Mutating an antibody Fv against (+)-neomenthol dehydrogenase

The target was (+)-neomenthol dehydrogenase from fabids, possibly just one domain of it: MHRWGSKETVVVVTGGNRGIGFEICRQLAGHGVTVVLTSRDESVGVESAKVLQEGGLMEVACHQLDILDPSSINQFADWLKENYGGLDILVSF

The starting Fv, numbered sequentially along each chain, was: VH: EVQLQQFGAELVKPGASVKISCKASGYIFDRGIMDWVKQSHGKSLEWIGDINIRRDEIVYNQKFKGKATLTVDKSSSTAYMELRSLTSEDTAIYYCARELRLYITHWGQGTSVTVSS VL: DIVMTQSPSSLSVSAGEKVTMSCKSSQSLYNDDDDEDFLAWYQQKPGQPPKLLISGGTNRESGVPDRFTGSGSGTDFTLTISSVQAEDLAVYYCQNNFDYPLTFGAGTKLELK

Predicted starting complex, target first:
Amino acid sequence: MHRWGSKETVVVVTGGNRGIGFEICRQLAGHGVTVVLTSRDESVGVESAKVLQEGGLMEVACHQLDILDPSSINQFADWLKENYGGLDILVSF
Amino acid sequence: EVQLQQFGAELVKPGASVKISCKASGYIFDRGIMDWVKQSHGKSLEWIGDINIRRDEIVYNQKFKGKATLTVDKSSSTAYMELRSLTSEDTAIYYCARELRLYITHWGQGTSVTVSS
Amino acid sequence: DIVMTQSPSSLSVSAGEKVTMSCKSSQSLYNDDDDEDFLAWYQQKPGQPPKLLISGGTNRESGVPDRFTGSGSGTDFTLTISSVQAEDLAVYYCQNNFDYPLTFGAGTKLELK
Repeated sequence: MHRWGSKETVVVVTGGNRGIGFEICRQLAGHGVTVVLTSRDESVGVESAKVLQEGGLMEVACHQLDILDPSSINQFADWLKENYGGLDILVSF
Repeated sequence: EVQLQQFGAELVKPGASVKISCKASGYIFDRGIMDWVKQSHGKSLEWIGDINIRRDEIVYNQKFKGKATLTVDKSSSTAYMELRSLTSEDTAIYYCARELRLYITHWGQGTSVTVSS
Repeated sequence: DIVMTQSPSSLSVSAGEKVTMSCKSSQSLYNDDDDEDFLAWYQQKPGQPPKLLISGGTNRESGVPDRFTGSGSGTDFTLTISSVQAEDLAVYYCQNNFDYPLTFGAGTKLELK
């Protein structure tokens, strides 16, 4: 495989802390996709990511995101750019 | 903010080795790849190699195999490059540089290595 | 190894003038799957490290003024500065990001008259 074939796909999931969002995070990360789990409540997101990490999905990261709060969105966007270089796919509910 | 801190200068003797450090801050250290780049006097830029910190995977430019050794210390968020068997042709500025999504996004200030005659 | 050839080696222009500089690769940097040319442009001001200006041949990095435009594809790329300012004095490098080893052009030095 050439270098360009190793380009990382970054998926961001809103509401990834429970329900369908959590299961999407689990299944995508289980297929080796780079997943950023987000939740409105930081502590709940951290716990949800920890469950996935303890299940062997160590690469799953989390961050606070409230899609109704411009300040939260800006902070997340900056963090995402700095740590992941952006995103390829947004899964939003 | 992403920062890559390097020391500014090293004066070394021919035949010796030098180990250059690059301390990273402002991002998750094992998110991304650390590249090393040589800049010879007069502007030439040469890619030495990179290290995928999370996977512990290293790729060297064939030209620098045996000359450069790349390592990391995850606990201190520091990348290292050791240059061995130094000659006057190794006199240059050496940059560490952070790569995300296949592009170098941030550069350290560089370490000037001078090999004395 | 992919050879990156930049021209001219230097340019001397007045402030406010339009500048173009060329970067040619010895093989295509385009990948069909990603629909992307893996070409970067860097600016290096005196005494400073390089700074990423353009990724993907055309994508300006955050904070880069819109007077900088990357264009071209495949093997032929151009960096354009629509109205040169004093702070644009630098050497500009292109870089192959398509395959190993990563390679740079020799640079184009921009000077003001």

All structures and outcomes here came from a prediction model, and none were tested experimentally.

For the variant with heavy-chain Arg101Phe + light-chain Asp33Thr + Tyr100Leu, predicted binding was far worse than for the starting design, the initial reference. Arg101 had formed a salt bridge with target Asp88, Tyr100 had rested on target Arg3, and Asp33 had only grazed target Trp4. The variant had no reliable pose, leaving the cause unclear.

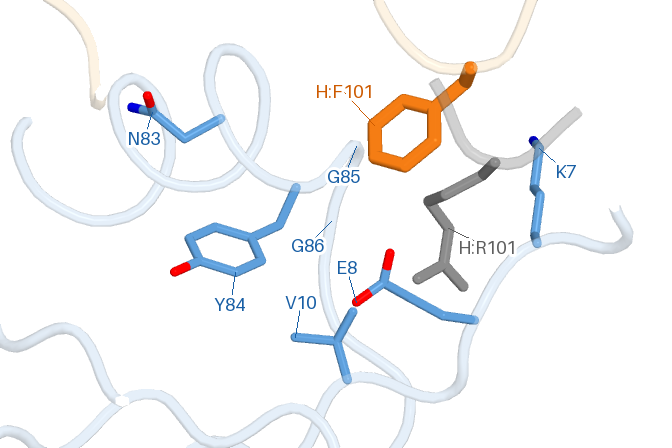
Heavy-chain Arg101Phe near target Glu8, Tyr84 and Gly85, with the old side chain gray, the new one orange and target residues blue. In every panel, a dashed line is a polar contact in that particular model; the discussion ignores those that don't recur across predictions.

Bearing heavy-chain Arg101Gln + light-chain Asn31Tyr + Asn97Gln, the binder was predicted to bind more strongly. Gln101 traded the Asp88 salt bridge for hydrogen bonds to the backbone of target Glu8 and Tyr84. Tyr31 lay against target Trp4 and Gly5, where asparagine had hardly reached, and the longer Gln97 added a hydrogen bond to target Arg3. Any of these could have helped, and the variant became the reference.

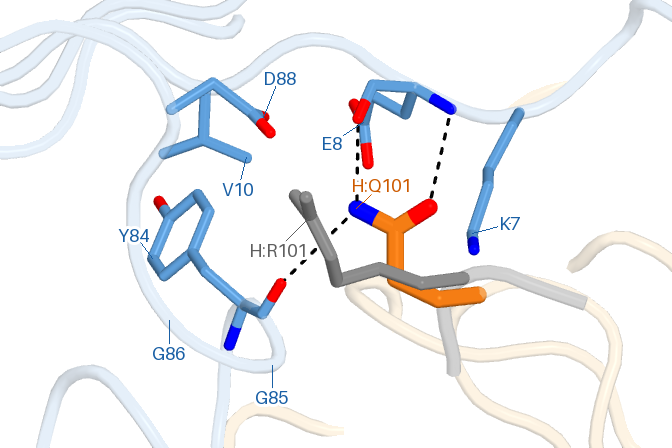
Heavy-chain Arg101Gln with target Glu8, Tyr84, Gly85 and Asp88.

The heavy-chain Arg54Ile + Leu100Ala + light-chain Asp99Gln change hurt predicted binding. Ile54 could not keep arginine's salt bridges to target Glu8 and Glu59. The small Ala100 lost leucine's hold on target Asn83, Tyr84 and Gly85, and Gln99 gave up a hydrogen bond to the target's Arg3 backbone. Heavy-chain Gln101 also lost its hydrogen bonds, so the damage was widely spread.

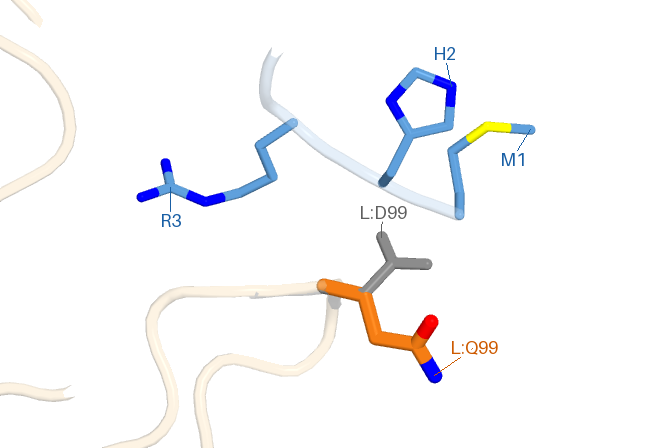
Light-chain Asp99Gln with target Met1, His2 and Arg3, the old binder laid onto the new pose.

With heavy-chain Ile28Leu + light-chain Tyr31Leu + Phe98Val, predicted affinity fell relative to the reference. Leu28 kept isoleucine's contacts and added target Tyr84. However, Leu31 no longer reached target Gly5, and Val98 lost both the packing and the backbone hydrogen bond that phenylalanine had made with target Trp4. Removing aromatic rings around that tryptophan was the likelier cost.

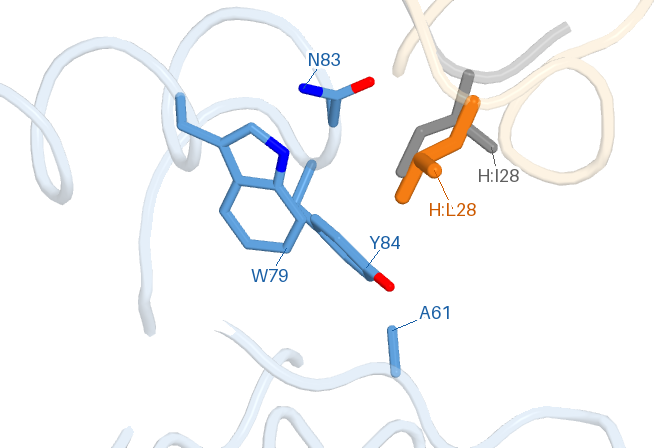
Heavy-chain Ile28Leu with target Trp79, Asn83 and Tyr84.

What heavy-chain Asp50Glu + Leu102Trp + Tyr103Glu did was sharply reduce predicted binding. Glu50 gained a salt bridge to target Arg3, while Glu103 lost tyrosine's faint touch on it. The bulky Trp102 spread over target Arg3, Trp4 and Gly5, but dropped leucine's backbone hydrogen bond to Arg3 and its contact with target Lys7. Light-chain Gln97 and Phe98 lost hydrogen bonds too, which suggested a crowded pocket.

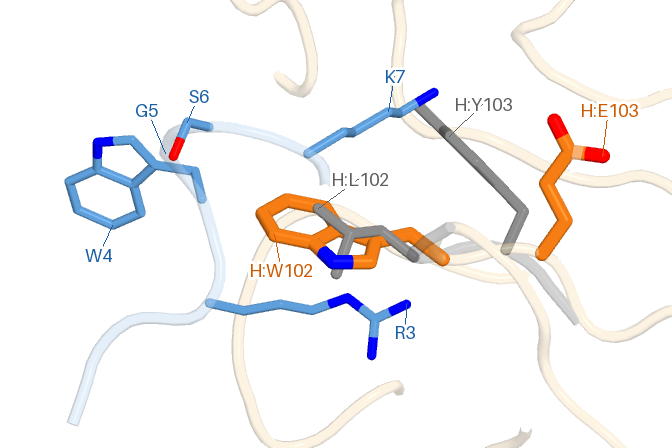
Heavy-chain Leu102Trp + Tyr103Glu with target Arg3, Trp4, Gly5 and Lys7.

Heavy-chain Tyr27Phe + Arg98Lys + Leu102Asp was worth a look, because it badly impaired modelled binding. Position 27 stayed peripheral, and Lys98 kept the hydrogen bond to the target's Glu82 backbone. Asp102 formed a salt bridge with target Arg3 but gave up leucine's packing along Arg3 and Lys7, while neighboring Gln101 let go of target Glu8. The greasy stems of those basic residues may have suited a nonpolar partner better than a charge.

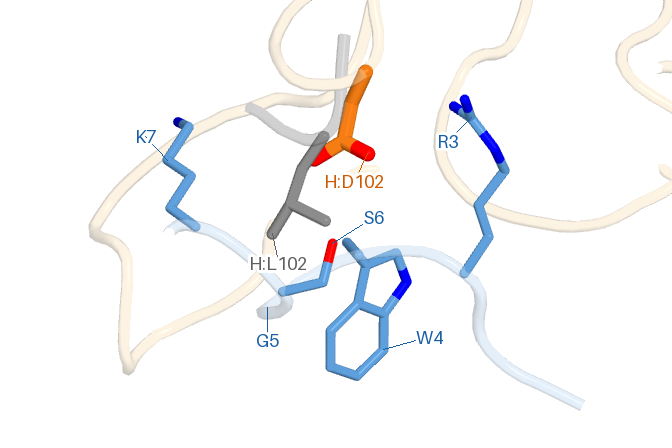
Heavy-chain Leu102Asp with target Arg3 and Lys7.

For the heavy-chain Arg54Lys + Glu99Lys + light-chain Asp34Glu variant, the predicted interface was much weaker. Lys99 put a positive charge beside target Arg3, turning a salt bridge into a probable repulsion. Lys54 kept arginine's charge but not its salt bridges to target Glu8 and Glu59. Glu34 settled more closely against target Lys7, apparently too little to compensate.

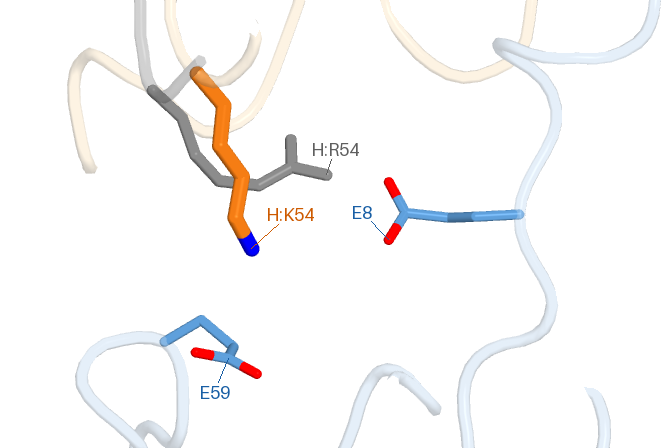
Heavy-chain Arg54Lys with target Glu8 and Glu59.

Carrying heavy-chain Gly32Ser + light-chain Phe38Tyr, the binder was expected to hold the target more strongly. Position 32 made no steady contact either way, and Tyr38 merely brushed target Lys7. Elsewhere, light-chain Asp34 moved against Lys7 and light-chain Asp99 gained a hydrogen bond to target His2, so the benefit may have been indirect. This variant became the reference.

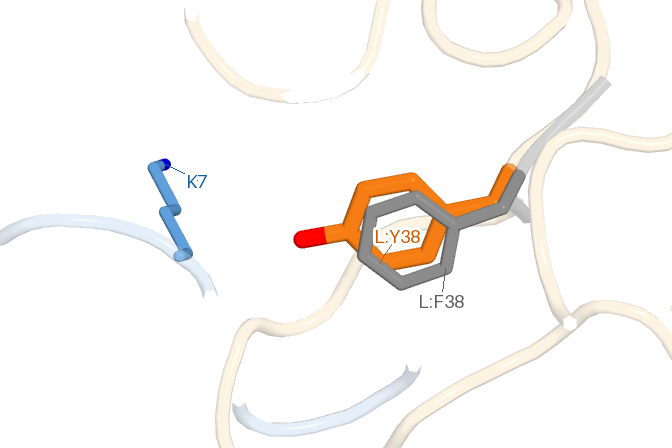
Light-chain Phe38Tyr with target Lys7.

The heavy-chain Glu99Asp + Tyr103Leu change greatly hurt predicted binding, and no dependable pose emerged. Glu99 had paired with target Arg3, which Tyr103 had only skimmed. Aspartate, one carbon shorter, may have fallen short of the arginine, though the tyrosine could also have been supporting the loop.

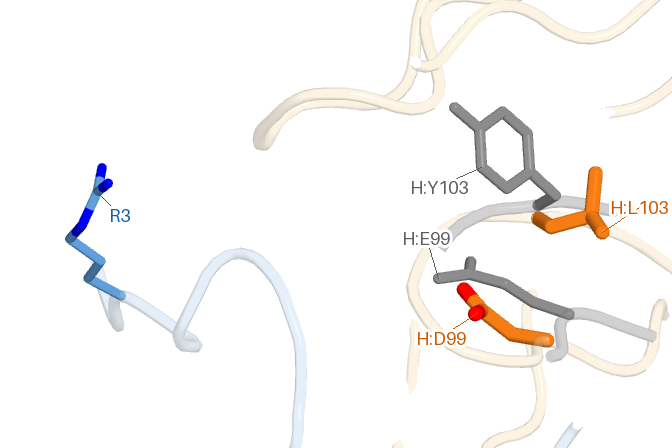
Heavy-chain Glu99Asp + Tyr103Leu with target Arg3.

With heavy-chain Gly26Tyr + Leu100His + light-chain Asp99Gln, computed affinity dropped far below the reference. Gly26 had sat at the fringe near target Glu82, Leu100 had covered target Tyr84 and Gly85, and Asp99 had hydrogen-bonded to target His2 and Arg3. Histidine may have been too polar for leucine's spot, but the uncertain pose could not confirm that.

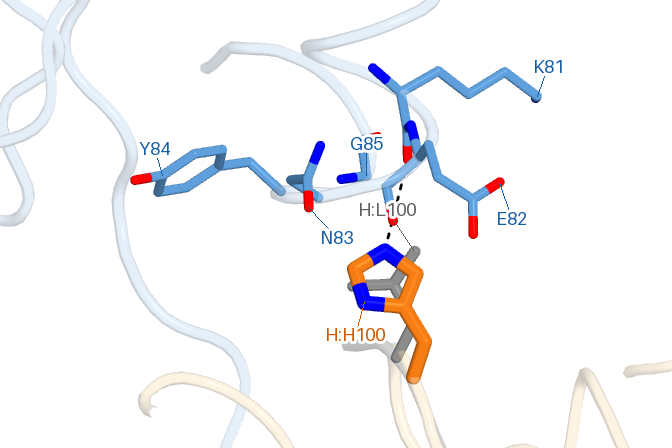
Heavy-chain Leu100His with target Asn83, Tyr84 and Gly85.

What heavy-chain Leu100Tyr + light-chain Phe98Trp did was steeply cut predicted binding, again without a trustworthy pose. Both mutations enlarged side chains that already fitted against the target, Leu100 at Tyr84 and Gly85, and Phe98 at Trp4. Either site may have lacked room.

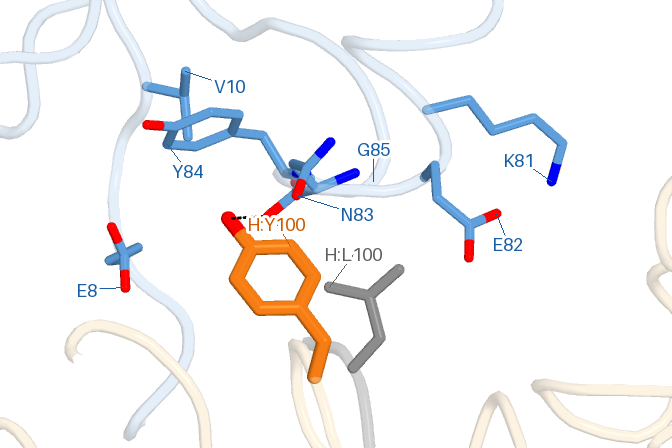
Heavy-chain Leu100Tyr with target Asn83, Tyr84 and Gly85.

Heavy-chain Arg54Phe + Gln101Thr + Leu102Met was worth a look, because it left predicted binding about where it was. Met102, flexible and nonpolar, reproduced leucine's contacts with target Arg3 and Lys7. Thr101 lost glutamine's hydrogen bonds, and Phe54 swapped salt bridges for packing on target Met58 and Glu59. Neighbors seemed to compensate: heavy-chain Arg55 took over target Glu8, while heavy-chain Arg31 left it for the backbone of target Met58 and Val60. The reference was kept.

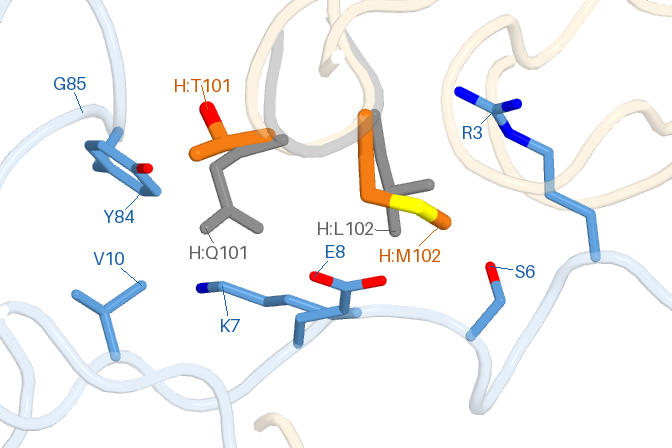
Heavy-chain Leu102Met + Gln101Thr with target Arg3, Lys7, Glu8 and Tyr84.

For the heavy-chain Ile53Leu + light-chain Asp32Glu + Phe98Tyr variant, predicted binding was better. Positions 53 and 32 made no steady target contact before or after, and Tyr98 held target Trp4 just as phenylalanine had. Heavy-chain Arg54 left target Glu59 and lay closer against target Glu8. The contacts did not clearly explain the gain, but all three mutations entered the reference.

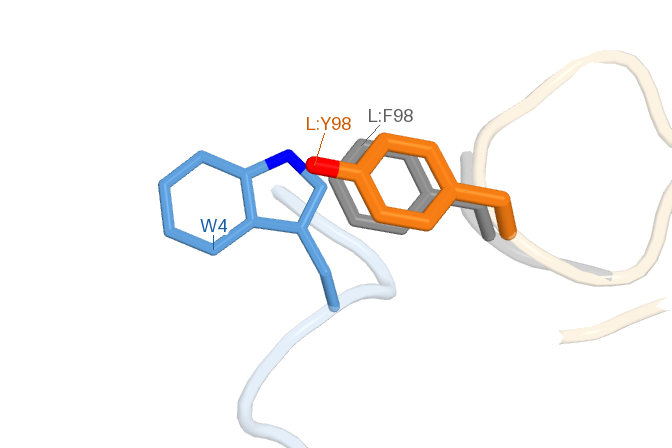
Light-chain Phe98Tyr with target Trp4.

Bearing heavy-chain Arg31Pro + Arg54Tyr, the binder was predicted to bind far less strongly. Both arginines had formed salt bridges with target Glu8. Tyr54 only rested against it, and Pro31 lost steady contact altogether, including with target Tyr84. Heavy-chain Arg55 stepped in at Glu8 again, but this time there was no Arg31 to find new partners, and proline may also have distorted the loop.

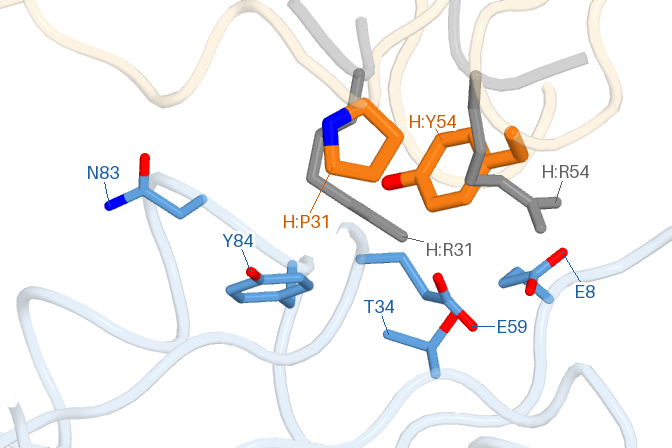
Heavy-chain Arg54Tyr + Arg31Pro with target Glu8, Glu59 and Tyr84.

The light-chain Gln97Asn + Tyr98Val change hurt predicted binding. The shorter Asn97 kept its backbone hydrogen bond to target Arg3 but lost the one glutamine had added. Val98 came off target Trp4 and bonded to the Arg3 backbone instead. New light-chain contacts from Glu36 and Tyr38 to target Lys7 apparently did not make up the difference.

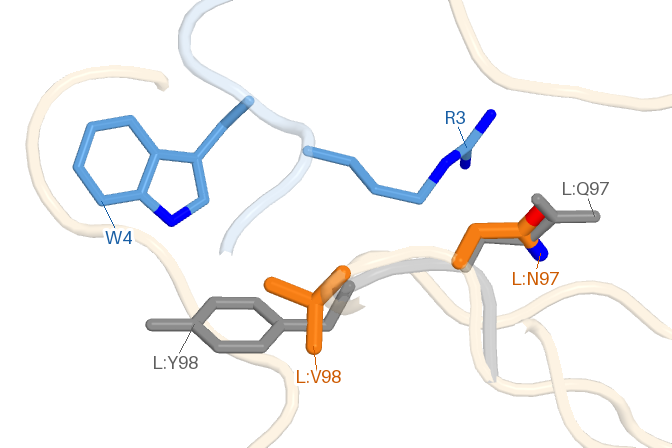
Light-chain Tyr98Val + Gln97Asn with target Arg3 and Trp4.

The best design overall carried heavy-chain Gly32Ser + Ile53Leu + Arg101Gln and light-chain Asn31Tyr + Asp32Glu + Phe38Tyr + Asn97Gln + Phe98Tyr. It had a confident modelled interface and was predicted to bind far better than the start: VH: EVQLQQFGAELVKPGASVKISCKASGYIFDRSIMDWVKQSHGKSLEWIGDINLRRDEIVYNQKFKGKATLTVDKSSSTAYMELRSLTSEDTAIYYCARELQLYITHWGQGTSVTVSS VL: DIVMTQSPSSLSVSAGEKVTMSCKSSQSLYYEDDDEDYLAWYQQKPGQPPKLLISGGTNRESGVPDRFTGSGSGTDFTLTISSVQAEDLAVYYCQNQYDYPLTFGAGTKLELK

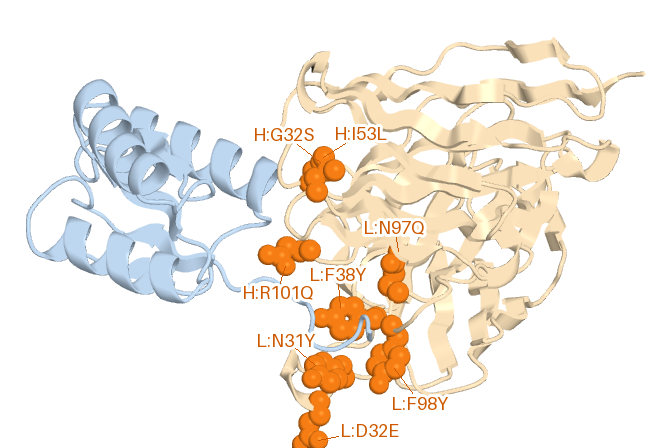
The final complex, with the target pale blue, the binder pale orange and side chains that differ from the start as orange spheres.

Mutations always came in groups, so preferences at single positions remained inferences. The predictions favored a binder that enclosed the target's N-terminal loop. Around target Arg3, that meant glutamate at heavy-chain 99, leucine or perhaps methionine at heavy-chain 102, and light-chain Gln97 and Asp99 for hydrogen bonds, with light-chain Tyr100 and Leu102 alongside. Target Trp4 suited tyrosine at light-chain 31 and tyrosine or phenylalanine at light-chain 98. Target Glu8 was best served by heavy-chain Arg31 and Arg54, with Gln101 bonding to its backbone. Heavy-chain Ile28, Arg98 and the mid-sized, nonpolar Leu100 held the target's Glu82 to Gly85 stretch.

The predictions disfavored variants that reversed or shortened heavy-chain Glu99, replaced heavy-chain Leu100 with alanine or a ring, put bulk or charge at heavy-chain 102 or proline at heavy-chain 31, or placed valine or tryptophan at light-chain 98. An extra salt bridge to Arg3 did not rescue variants that disturbed the packing and hydrogen bonds around it.